Q: The target is a VOC domain-containing protein from Actinoplanes sp. TBRC 11911, and the binder is a 92-residue minibinder.
Target sequence: MQILRTLVRIVVDSLDDSLPLFEDLTDTTGIRFPYREWQIGIAQDFLLVQIPAGTGPAWVIQALCVVDELSETLQTLTDGGAEILRGPTDVPSGRNIIARHSDGMVIEYLLPNADMAKLLQTAG
Starting binder sequence: QDEEELYELFFSFLYLFALFFKEKYKARRRRGRGPGRREIMREARKLFNRMFERWARAHGDDEEYRERLERLKERFKKEFLESFEVFFERDQ

This is the structural model for those sequences.
Amino acid sequence: MQILRTLVRIVVDSLDDSLPLFEDLTDTTGIRFPYREWQIGIAQDFLLVQIPAGTGPAWVIQALCVVDELSETLQTLTDGGAEILRGPTDVPSGRNIIARHSDGMVIEYLLPNADMAKLLQTAG
Amino acid sequence: QDEEELYELFFSFLYLFALFFKEKYKARRRRGRGPGRREIMREARKLFNRMFERWARAHGDDEEYRERLERLKERFKKEFLESFEVFFERDQ
Repeated sequence: MQILRTLVRIVVDSLDDSLPLFEDLTDTTGIRFPYREWQIGIAQDFLLVQIPAGTGPAWVIQALCVVDELSETLQTLTDGGAEILRGPTDVPSGRNIIARHSDGMVIEYLLPNADMAKLLQTAG
Repeated sequence: QDEEELYELFFSFLYLFALFFKEKYKARRRRGRGPGRREIMREARKLFNRMFERWARAHGDDEEYRERLERLKERFKKEFLESFEVFFERDQ
């Protein structure tokens, strides 16, 4: 089992204020797009989420790890004392496990399907 | 509620797609002209249809789950296709 990529999700008050810093740190031009009532900014492996005041998800994923295998990932998580919140289950990007670690972090572990794996190849 | 979970799972896919598709599009631009807006949107609709069908089929024996996916299909499609508008606004 190997983690191939880690994407960090950061909740911010304002993308206009926050995204330029991460663009500078990563030396990239980021992207922005809406999702529901959120505004999303991406710079390299940083995913910035601007959420309207007074609204929040009941359940916040703080990172997404792309993995090459799920059975060993699941075993490692449970041996380490993580709580499996969901999965393994099929999602548009492949199969995933969502786990709450003992530190309180909620992390998504994704085994990509063929379509997503092709995208990962072209990104590299 | 149950729909919030589906939104979260779809969101996790959406930002992976936006990240990696942007990198592919940028690479094409450096080497020559990339596809136009009409072609990009055609590819996007085709990809969405394939992914949604695969997702629904994977849950084919869970009728309640399938019904929830079908209720959200047009909303997810709209949100997916809107994520491509960034490629045209930033490139003007």
Nothing here was tested in the lab: the structures and every effect on binding are a model's predictions. The first design has two changes, Glu23 to Asp on the binder's helix 1 and Glu79 to Leu on helix 3. How does it fare against the start?

A: It is predicted to boost binding, so both changes carry forward. Glu23 has no steady contact, while Asp23 packs against the target's Ala123 and hydrogen-bonds to the backbone of Gly124. Glu79 lies against target Tyr35; Leu79 covers both Tyr35 and Arg36. Perhaps a greasy side chain suits the tyrosine ring better than a charged one, but the two changes can't be separated.

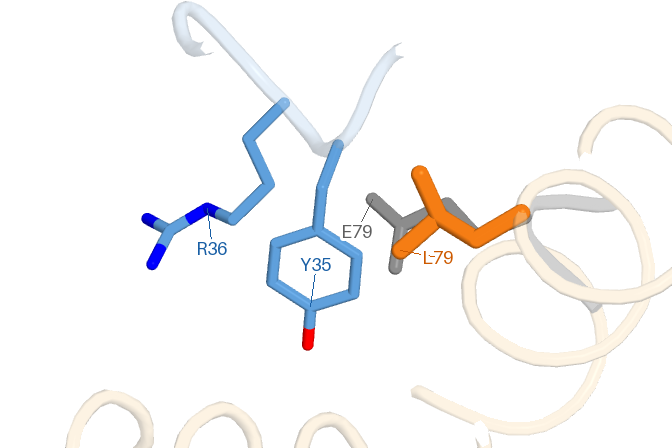
Glu79 to Leu beside target Tyr35 and Arg36, with the old side chain in gray, the new one in orange and the target's residues in blue. Each close-up shows one of several predicted models, with close polar atoms joined by dashes; the description keeps to bonds found in a majority of the models.

Q: The next design changes Glu4 to Asp and Lys22 to Asn on helix 1, and Trp55 to Phe on helix 2.

A: Predicted affinity falls, and the current lead stays. Asp4 keeps the salt bridge with target Arg36, and Phe55 still packs on Val91 and Pro92, adding Asp90. Asn22 still touches Ile31 but loses Lys22's hydrogen bond to the backbone of Thr29. Elsewhere, binder residues Ser12 and His59 lose hydrogen bonds to the target. The likeliest reason is this loss of polar links, whichever change causes it.

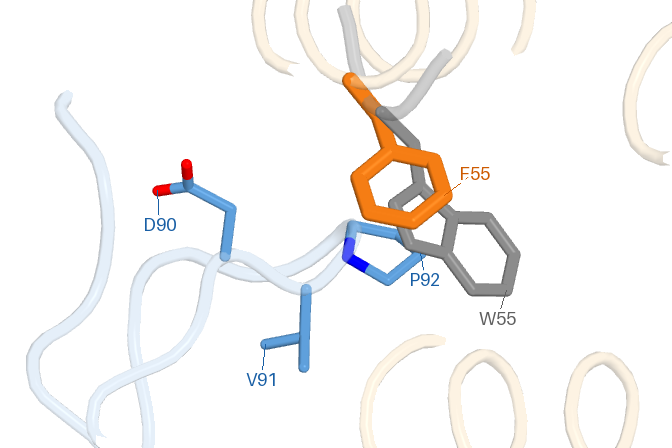
Trp55 to Phe, with target residues Asp90, Val91 and Pro92.

Q: What about Tyr7 to Glu, Tyr15 to Val and Phe20 to Leu, all on helix 1?

A: Predicted binding is about level with the current lead, and none of the three is kept. Glu7 holds its backbone hydrogen bond to target Tyr35 and gains a salt bridge with Arg36, but Glu4 loses its own bridge to that arginine. One acid may simply be standing in for another. Val15 gives up Leu7 while keeping Ile42 and Leu47. Leu20 keeps Leu119, Leu120 and Ala123 but leaves Arg5 and Met116.

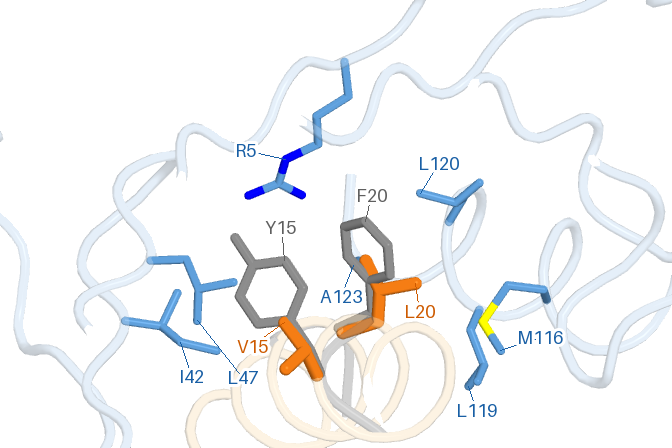
Phe20 to Leu and Tyr15 to Val, with target residues including Ile42, Leu47, Met116, Leu119 and Leu120.

Q: Another design combines Phe20 to Leu on helix 1, Glu53 to Asp on helix 2 and Asp91 to Met on helix 3.

A: This one is predicted to boost binding and becomes the current lead, with all three changes. Leu20 packs on the target's Met116, Leu119 and Leu120, giving up Arg5 and Ala123. Asp53, like Glu53, makes no steady contact, and Met91 only grazes Ile31. Binder Glu5 gains Trp59 and Phe11 gains Val49. Leucine may suit this greasy patch, though its companions could share the credit.

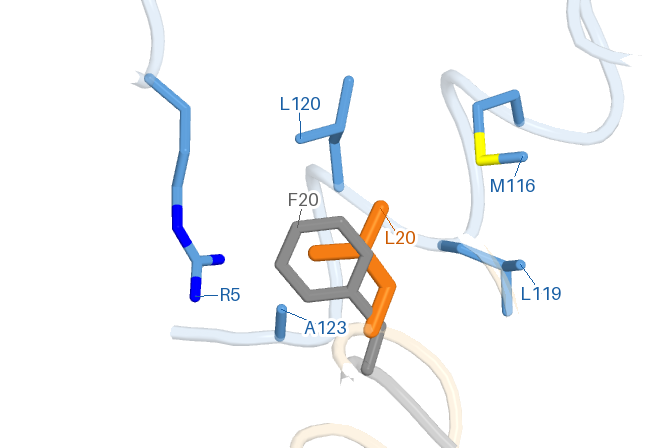
Phe20 to Leu, with target residues Arg5, Met116, Leu119, Leu120 and Ala123.

Q: Now Leu20 to Val on helix 1 and Leu79 to Met on helix 3.

A: Together they are predicted to diminish binding, so both leucines stay. Val20 still meets target Leu119 and Leu120 but no longer reaches Met116, and Met79 keeps Arg36 but loses Tyr35. Phe11 also drops Val49. Valine's smaller side chain probably fills less of the space at position 20.

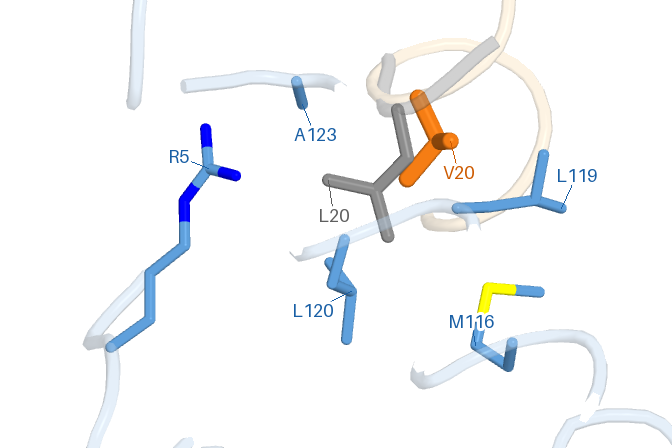
Leu20 to Val, with target residues Arg5, Met116, Leu119, Leu120 and Ala123.

Q: Phe11 to Arg and Arg30 to Leu, both on helix 1?

A: Predicted affinity falls sharply, and the lead is unchanged. Phe11 rests among the target's Arg9, Tyr35, Trp38, Ile40, Leu47 and Val49, whereas Arg30 only brushes Gly124. With the changes, the model finds no placement it trusts, so new contacts can't be read. A positive charge in a mostly greasy pocket that also holds Arg9 is a likely culprit.

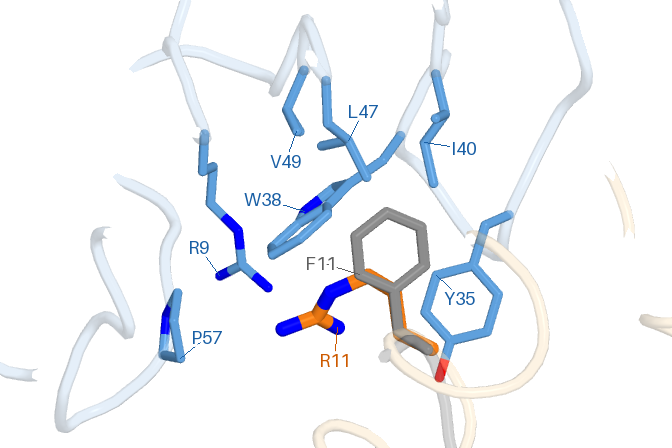
Phe11 to Arg, with target residues including Arg9, Tyr35, Trp38, Ile40 and Leu47.

Q: Next come Arg54 to Gly on helix 2 and Lys73 to His on helix 3.

A: The pair is predicted to boost binding and is carried forward. Arg54 makes a salt bridge with target Asp115, which Gly54 cannot make; neither Lys73 nor His73 has a steady contact. The contacts therefore don't explain the gain. They show only that Arg54's bridge can be given up in this combination.

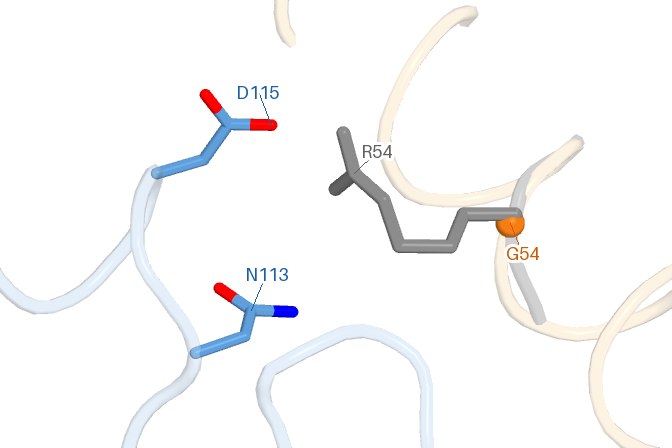
Arg54 to Gly, with target residues Asn113 and Asp115.

Q: Glu8 to Leu on helix 1, Arg50 to His on helix 2 and Phe87 to Leu on helix 3?

A: Binding is predicted to drop by a large margin, and the lead stands. Glu8 forms a salt bridge with target Arg9 and packs on Pro57, Trp59 and Ile61; Leu8 keeps only Trp59. His50 swaps a salt bridge with Asp115 for a hydrogen bond, and Leu87 keeps Ile31 but loses Phe33. Salt bridges from Glu4 and Asp23 vanish too. Lost charge pairing is a reasonable explanation, shared among the changes.

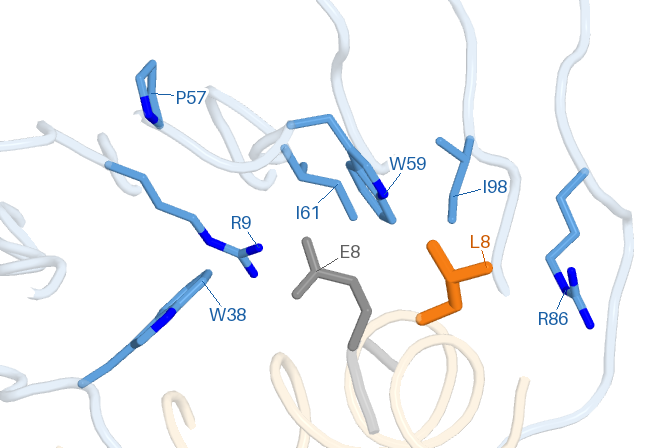
Glu8 to Leu, with target residues including Arg9, Pro57, Trp59 and Ile61.

Q: And a design with Glu8 to Ser and Leu19 to Tyr on helix 1?

A: It is predicted to diminish binding, and neither change is kept. Ser8 has no charge to pair with target Arg9, and it just skims Trp38, Pro57 and Ile61. Tyr19 packs on Leu7 as Leu19 does. Asp23's salt bridge with Arg5 also disappears. The missing charge at position 8 probably matters, but the tyrosine can't be ruled out.

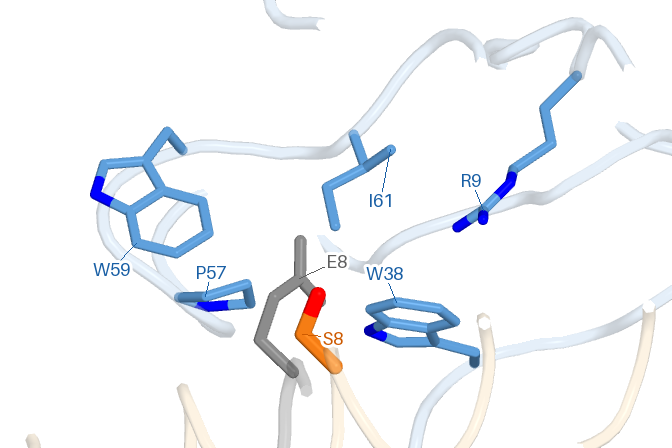
Glu8 to Ser, with target residues Arg9, Trp38, Pro57, Trp59 and Ile61.

Q: Phe10 to Ile and Ser12 to Trp on helix 1, with Leu79 to Arg on helix 3?

A: Predicted affinity falls steeply; the current lead remains. The whole binder shifts on the target. Ile10 still packs on Tyr35. Trp12 trades Ser12's hydrogen bonds to Arg9 and Glu108 for broad packing that includes Leu7, Leu64, Val66 and Met116. Arg79 sits near Arg36, where like charges should repel. Large new contacts evidently don't guarantee a better prediction.

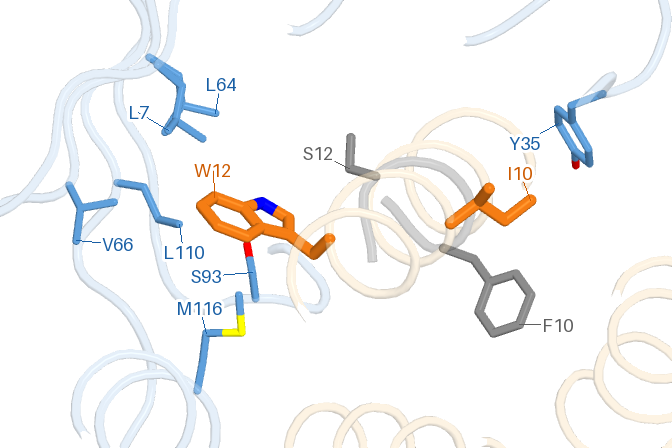
Ser12 to Trp and Phe10 to Ile, the old binder laid onto the new pose, with target residues including Leu7, Tyr35, Leu64 and Met116.

Q: What do Leu19 to Val on helix 1, and Phe87 to Tyr and Arg90 to Lys on helix 3, do?

A: They are predicted to diminish binding, and all three are dropped. Val19 keeps target Leu7 and even adds Ile42. Tyr87 holds Ile31 but loses Phe33, and Lys90 merely grazes Arg32, whose backbone Arg90 hydrogen-bonds. Binder Tyr65 also loses its hydrogen bond to Arg86. The weaker contacts on helix 3 are the likelier cause.

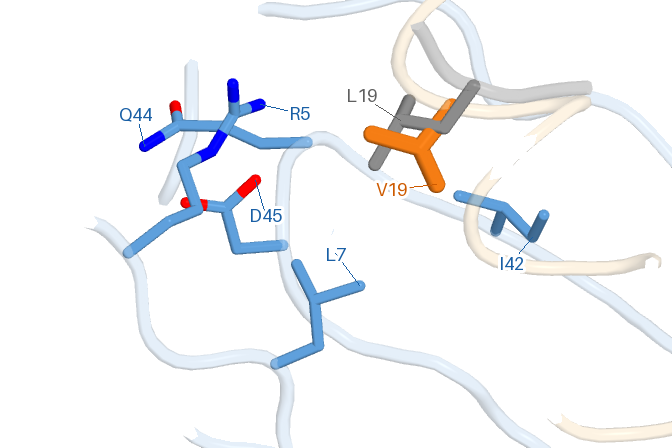
Leu19 to Val, with target residues including Leu7, Ile42 and Gln44.

Q: Phe11 to Trp, Ser12 to Asp and Tyr15 to Arg, three changes on helix 1?

A: The predicted loss of binding is large, and the lead keeps its original residues. There, Phe11 fills its pocket around Tyr35, Trp38 and Leu47, Ser12 hydrogen-bonds to target Arg9 and Glu108, and Tyr15 packs on Leu7 and Leu47. The changed complex has no dependable modelled pose. Arg15 would put a charge against leucines, one plausible fault among three changes.

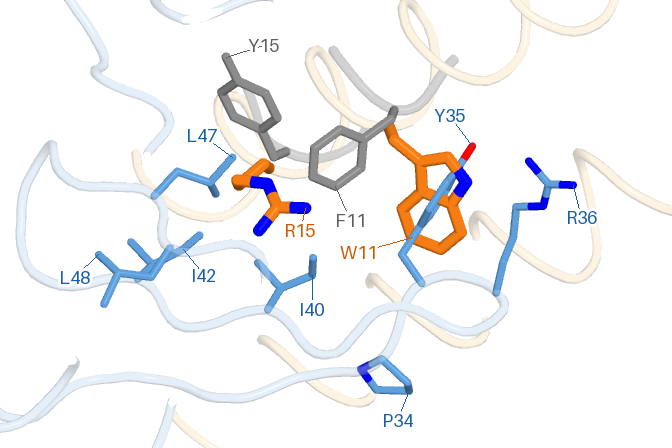
Phe11 to Trp and Tyr15 to Arg, the variant laid onto the earlier design's pose, with target residues including Tyr35, Ile40, Ile42 and Leu47.

Q: Then Phe13 to Tyr on helix 1, with Ser83 to Gly and Arg90 to Lys on helix 3.

A: Predicted affinity falls a long way, and nothing is carried forward. In the lead, Phe13 packs on the target's Pro92, Ser93 and Met116, while Ser83 and Arg90 hydrogen-bond to the backbones of Pro34 and Arg32. The model gives no trustworthy pose for the new design. Glycine has no side chain to replace Ser83's bond, which may contribute.

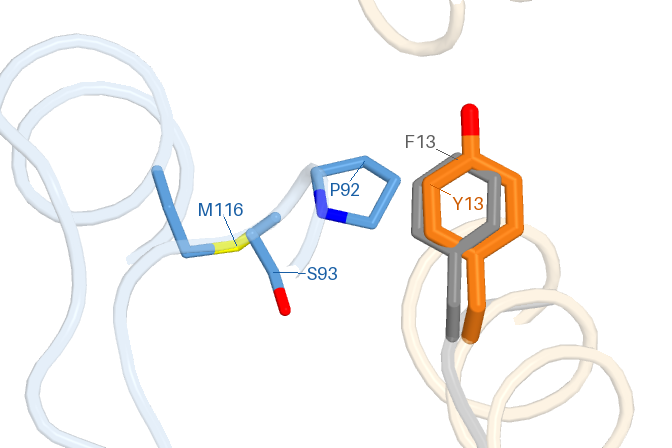
Phe13 to Tyr, with target residues Pro92, Ser93 and Met116.

Q: Phe13 to Leu on helix 1 and Ser83 to Tyr on helix 3?

A: Again binding is predicted to be much weaker than the lead's, which stays in place. Leu13 keeps Pro92 and Ser93 but loses Met116. Tyr83 packs on target Phe33 instead of hydrogen-bonding to the Pro34 backbone. Binder residues Glu5, Phe10 and Phe11 each lose a packing contact as well. Leucine's smaller bulk may explain the loss of Met116, but not necessarily the whole fall.

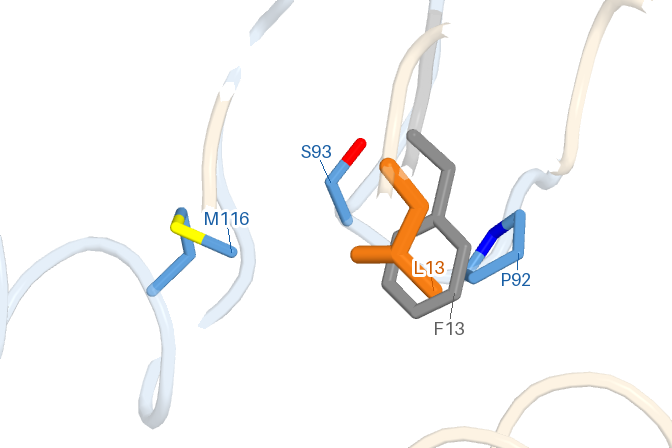
Phe13 to Leu, with target residues Pro92, Ser93 and Met116.

Q: Glu8 to Asp and Leu19 to Pro on helix 1?

A: Together they are predicted to diminish binding greatly, so the lead holds. Glu8 bridges to target Arg9 and Leu19 packs on Leu7, but no reliable pose emerges to show what replaces them. Asp8 keeps the charge on a shorter side chain. Proline commonly disrupts helices, so it is a strong suspect, though not an isolated one.

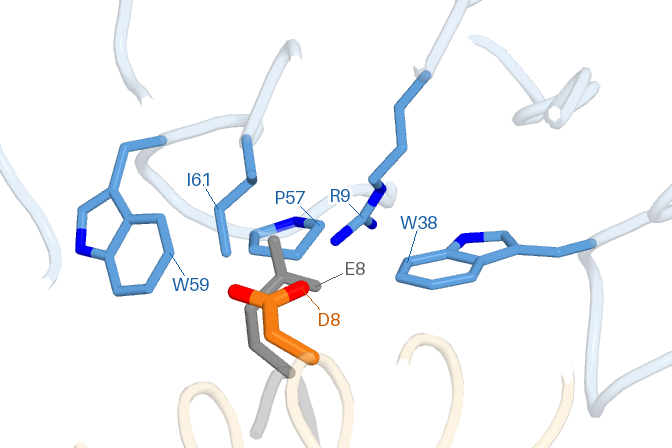
Glu8 to Asp, with target residues Arg9, Trp38, Pro57, Trp59 and Ile61.

Q: Glu4 to Val, Glu8 to Arg and Leu16 to Phe, also on helix 1?

A: Predicted affinity drops heavily, and none of these enters the lead. Glu4 and Glu8 form salt bridges with target Arg36 and Arg9, while Leu16 packs on Leu64 and Met116. The model can't place the altered binder with confidence. Val4 has no charge, and Arg8 would bring a positive charge towards Arg9, so lost attraction and added repulsion are likely.

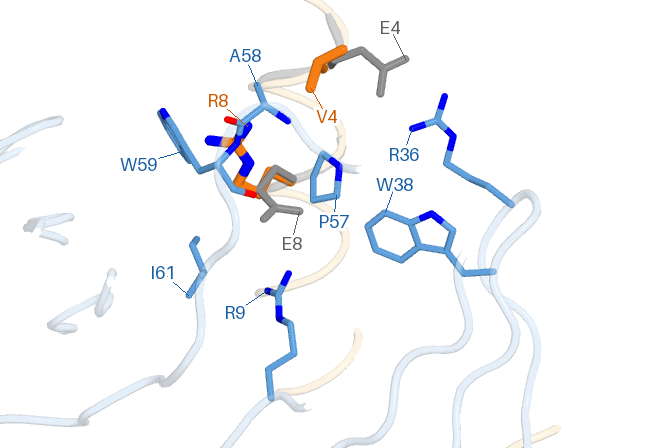
Glu8 to Arg and Glu4 to Val, the variant laid onto the earlier design's pose, with target residues including Arg9, Arg36, Trp59 and Ile61.

Q: Phe11 to Trp and Phe17 to Glu on helix 1, plus Ala58 to Gly on helix 2?

A: This design is predicted to bind far less well, and the lead is untouched. It gives no firm pose to compare with Phe11's pocket, Phe17's packing on target Leu119 or Ala58's contact with Asp90. A charged Glu17 suits greasy Leu119 poorly, and the bulkier Trp11 may not fit, but the blame can't be divided.

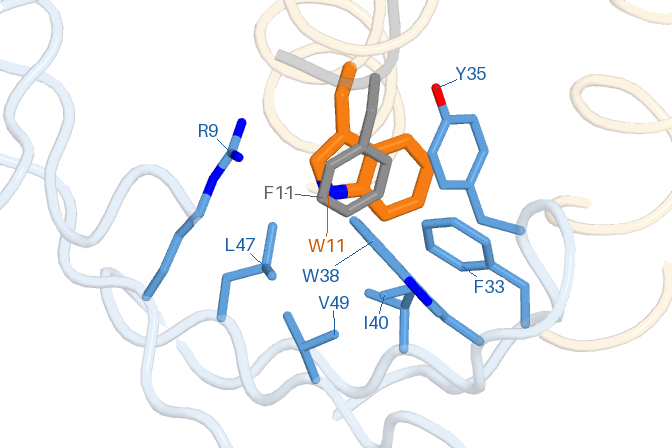
Phe11 to Trp, with target residues including Arg9, Tyr35, Trp38, Ile40 and Leu47.

Q: Leu20 to Ser and Phe21 to Leu on helix 1?

A: A large fall in predicted affinity follows, and Leu20 and Phe21 stay. Ser20 touches only Leu119, losing target Met116 and Leu120. Leu21 has no steady contact, but Phe21 barely had one. Leu16, Asp23 and Val86 on the binder also lose contacts. A small polar serine is probably a poor match for this greasy patch.

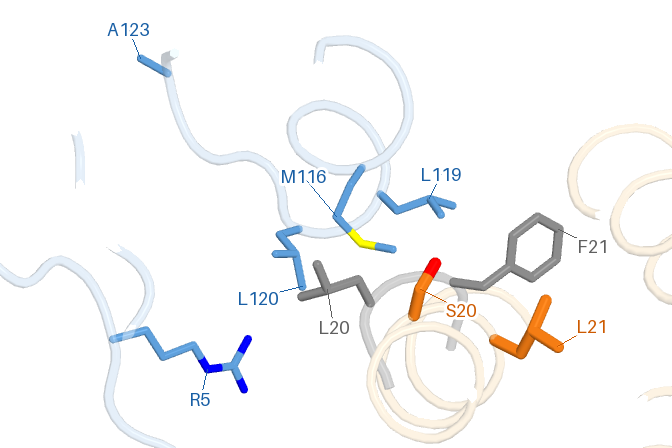
Leu20 to Ser and Phe21 to Leu, with target residues Arg5, Met116, Leu119, Leu120 and Ala123.

Q: Tyr7 to Glu and Phe10 to Ala on helix 1, with Ser83 to Thr on helix 3?

A: The trio is predicted to diminish binding, and the current lead remains. Glu7 hydrogen-bonds to and packs on target Tyr35 but leaves Arg36. Ala10 touches nothing steadily, whereas Phe10 packs on Tyr35. Thr83 meets Phe33 but loses the bond to the Pro34 backbone. Alanine is probably too small to replace the phenylalanine.

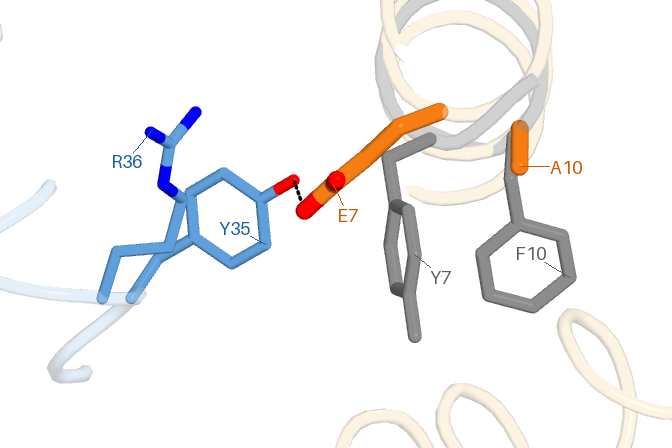
Tyr7 to Glu and Phe10 to Ala, with target residues Tyr35 and Arg36.

Q: Which design is best overall?

A: The lead set by Arg54 to Gly and Lys73 to His. It also carries Glu23 to Asp, Glu79 to Leu, Phe20 to Leu, Glu53 to Asp and Asp91 to Met, and is predicted to bind far better than the start.
Final binder sequence: QDEEELYELFFSFLYLFALLFKDKYKARRRRGRGPGRREIMREARKLFNRMFDGWARAHGDDEEYRERLERLHERFKKLFLESFEVFFERMQ

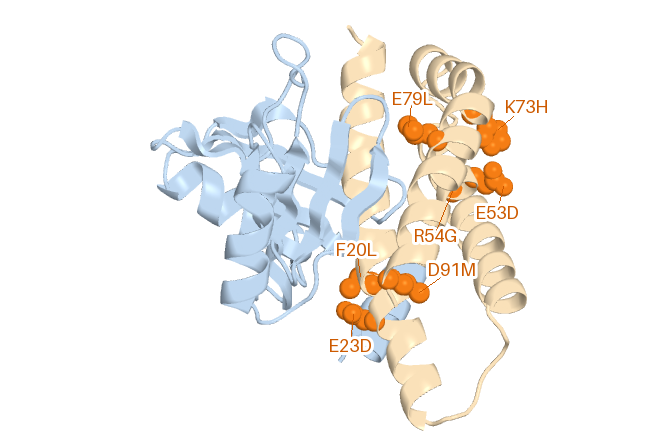
The whole final complex, with the target in pale blue, the binder in pale orange and the side chains that differ from the start as orange spheres.

Q: What does this target want from a binder?

A: The predictions favor a helix 1 that pairs greasy side chains with well-placed acids. Phe11 belongs in the pocket around target Tyr35, Trp38 and Leu47; designs with Arg or Trp there fall far behind. Phe13 against Pro92 and Met116 looks similarly hard to replace, and leucine is favored at position 20, facing Met116, Leu119 and Leu120. Glu8 should face Arg9: designs with Leu, Ser, Asp or Arg all do worse. Glu4 opposite Arg36 also looks worth keeping.

On helix 3, the predictions favor Leu79 over Tyr35 and Arg36, and Ser83 and Arg90 hydrogen-bonding to the target's backbone. On helix 2, Arg50 pairs with Asp115, while Arg54 appears dispensable.

What to avoid is positive charge near Arg9 or Arg36, charged or small polar groups against greasy patches, and proline within helix 1. Every design combines changes, so these are leanings about positions, not proof about single residues.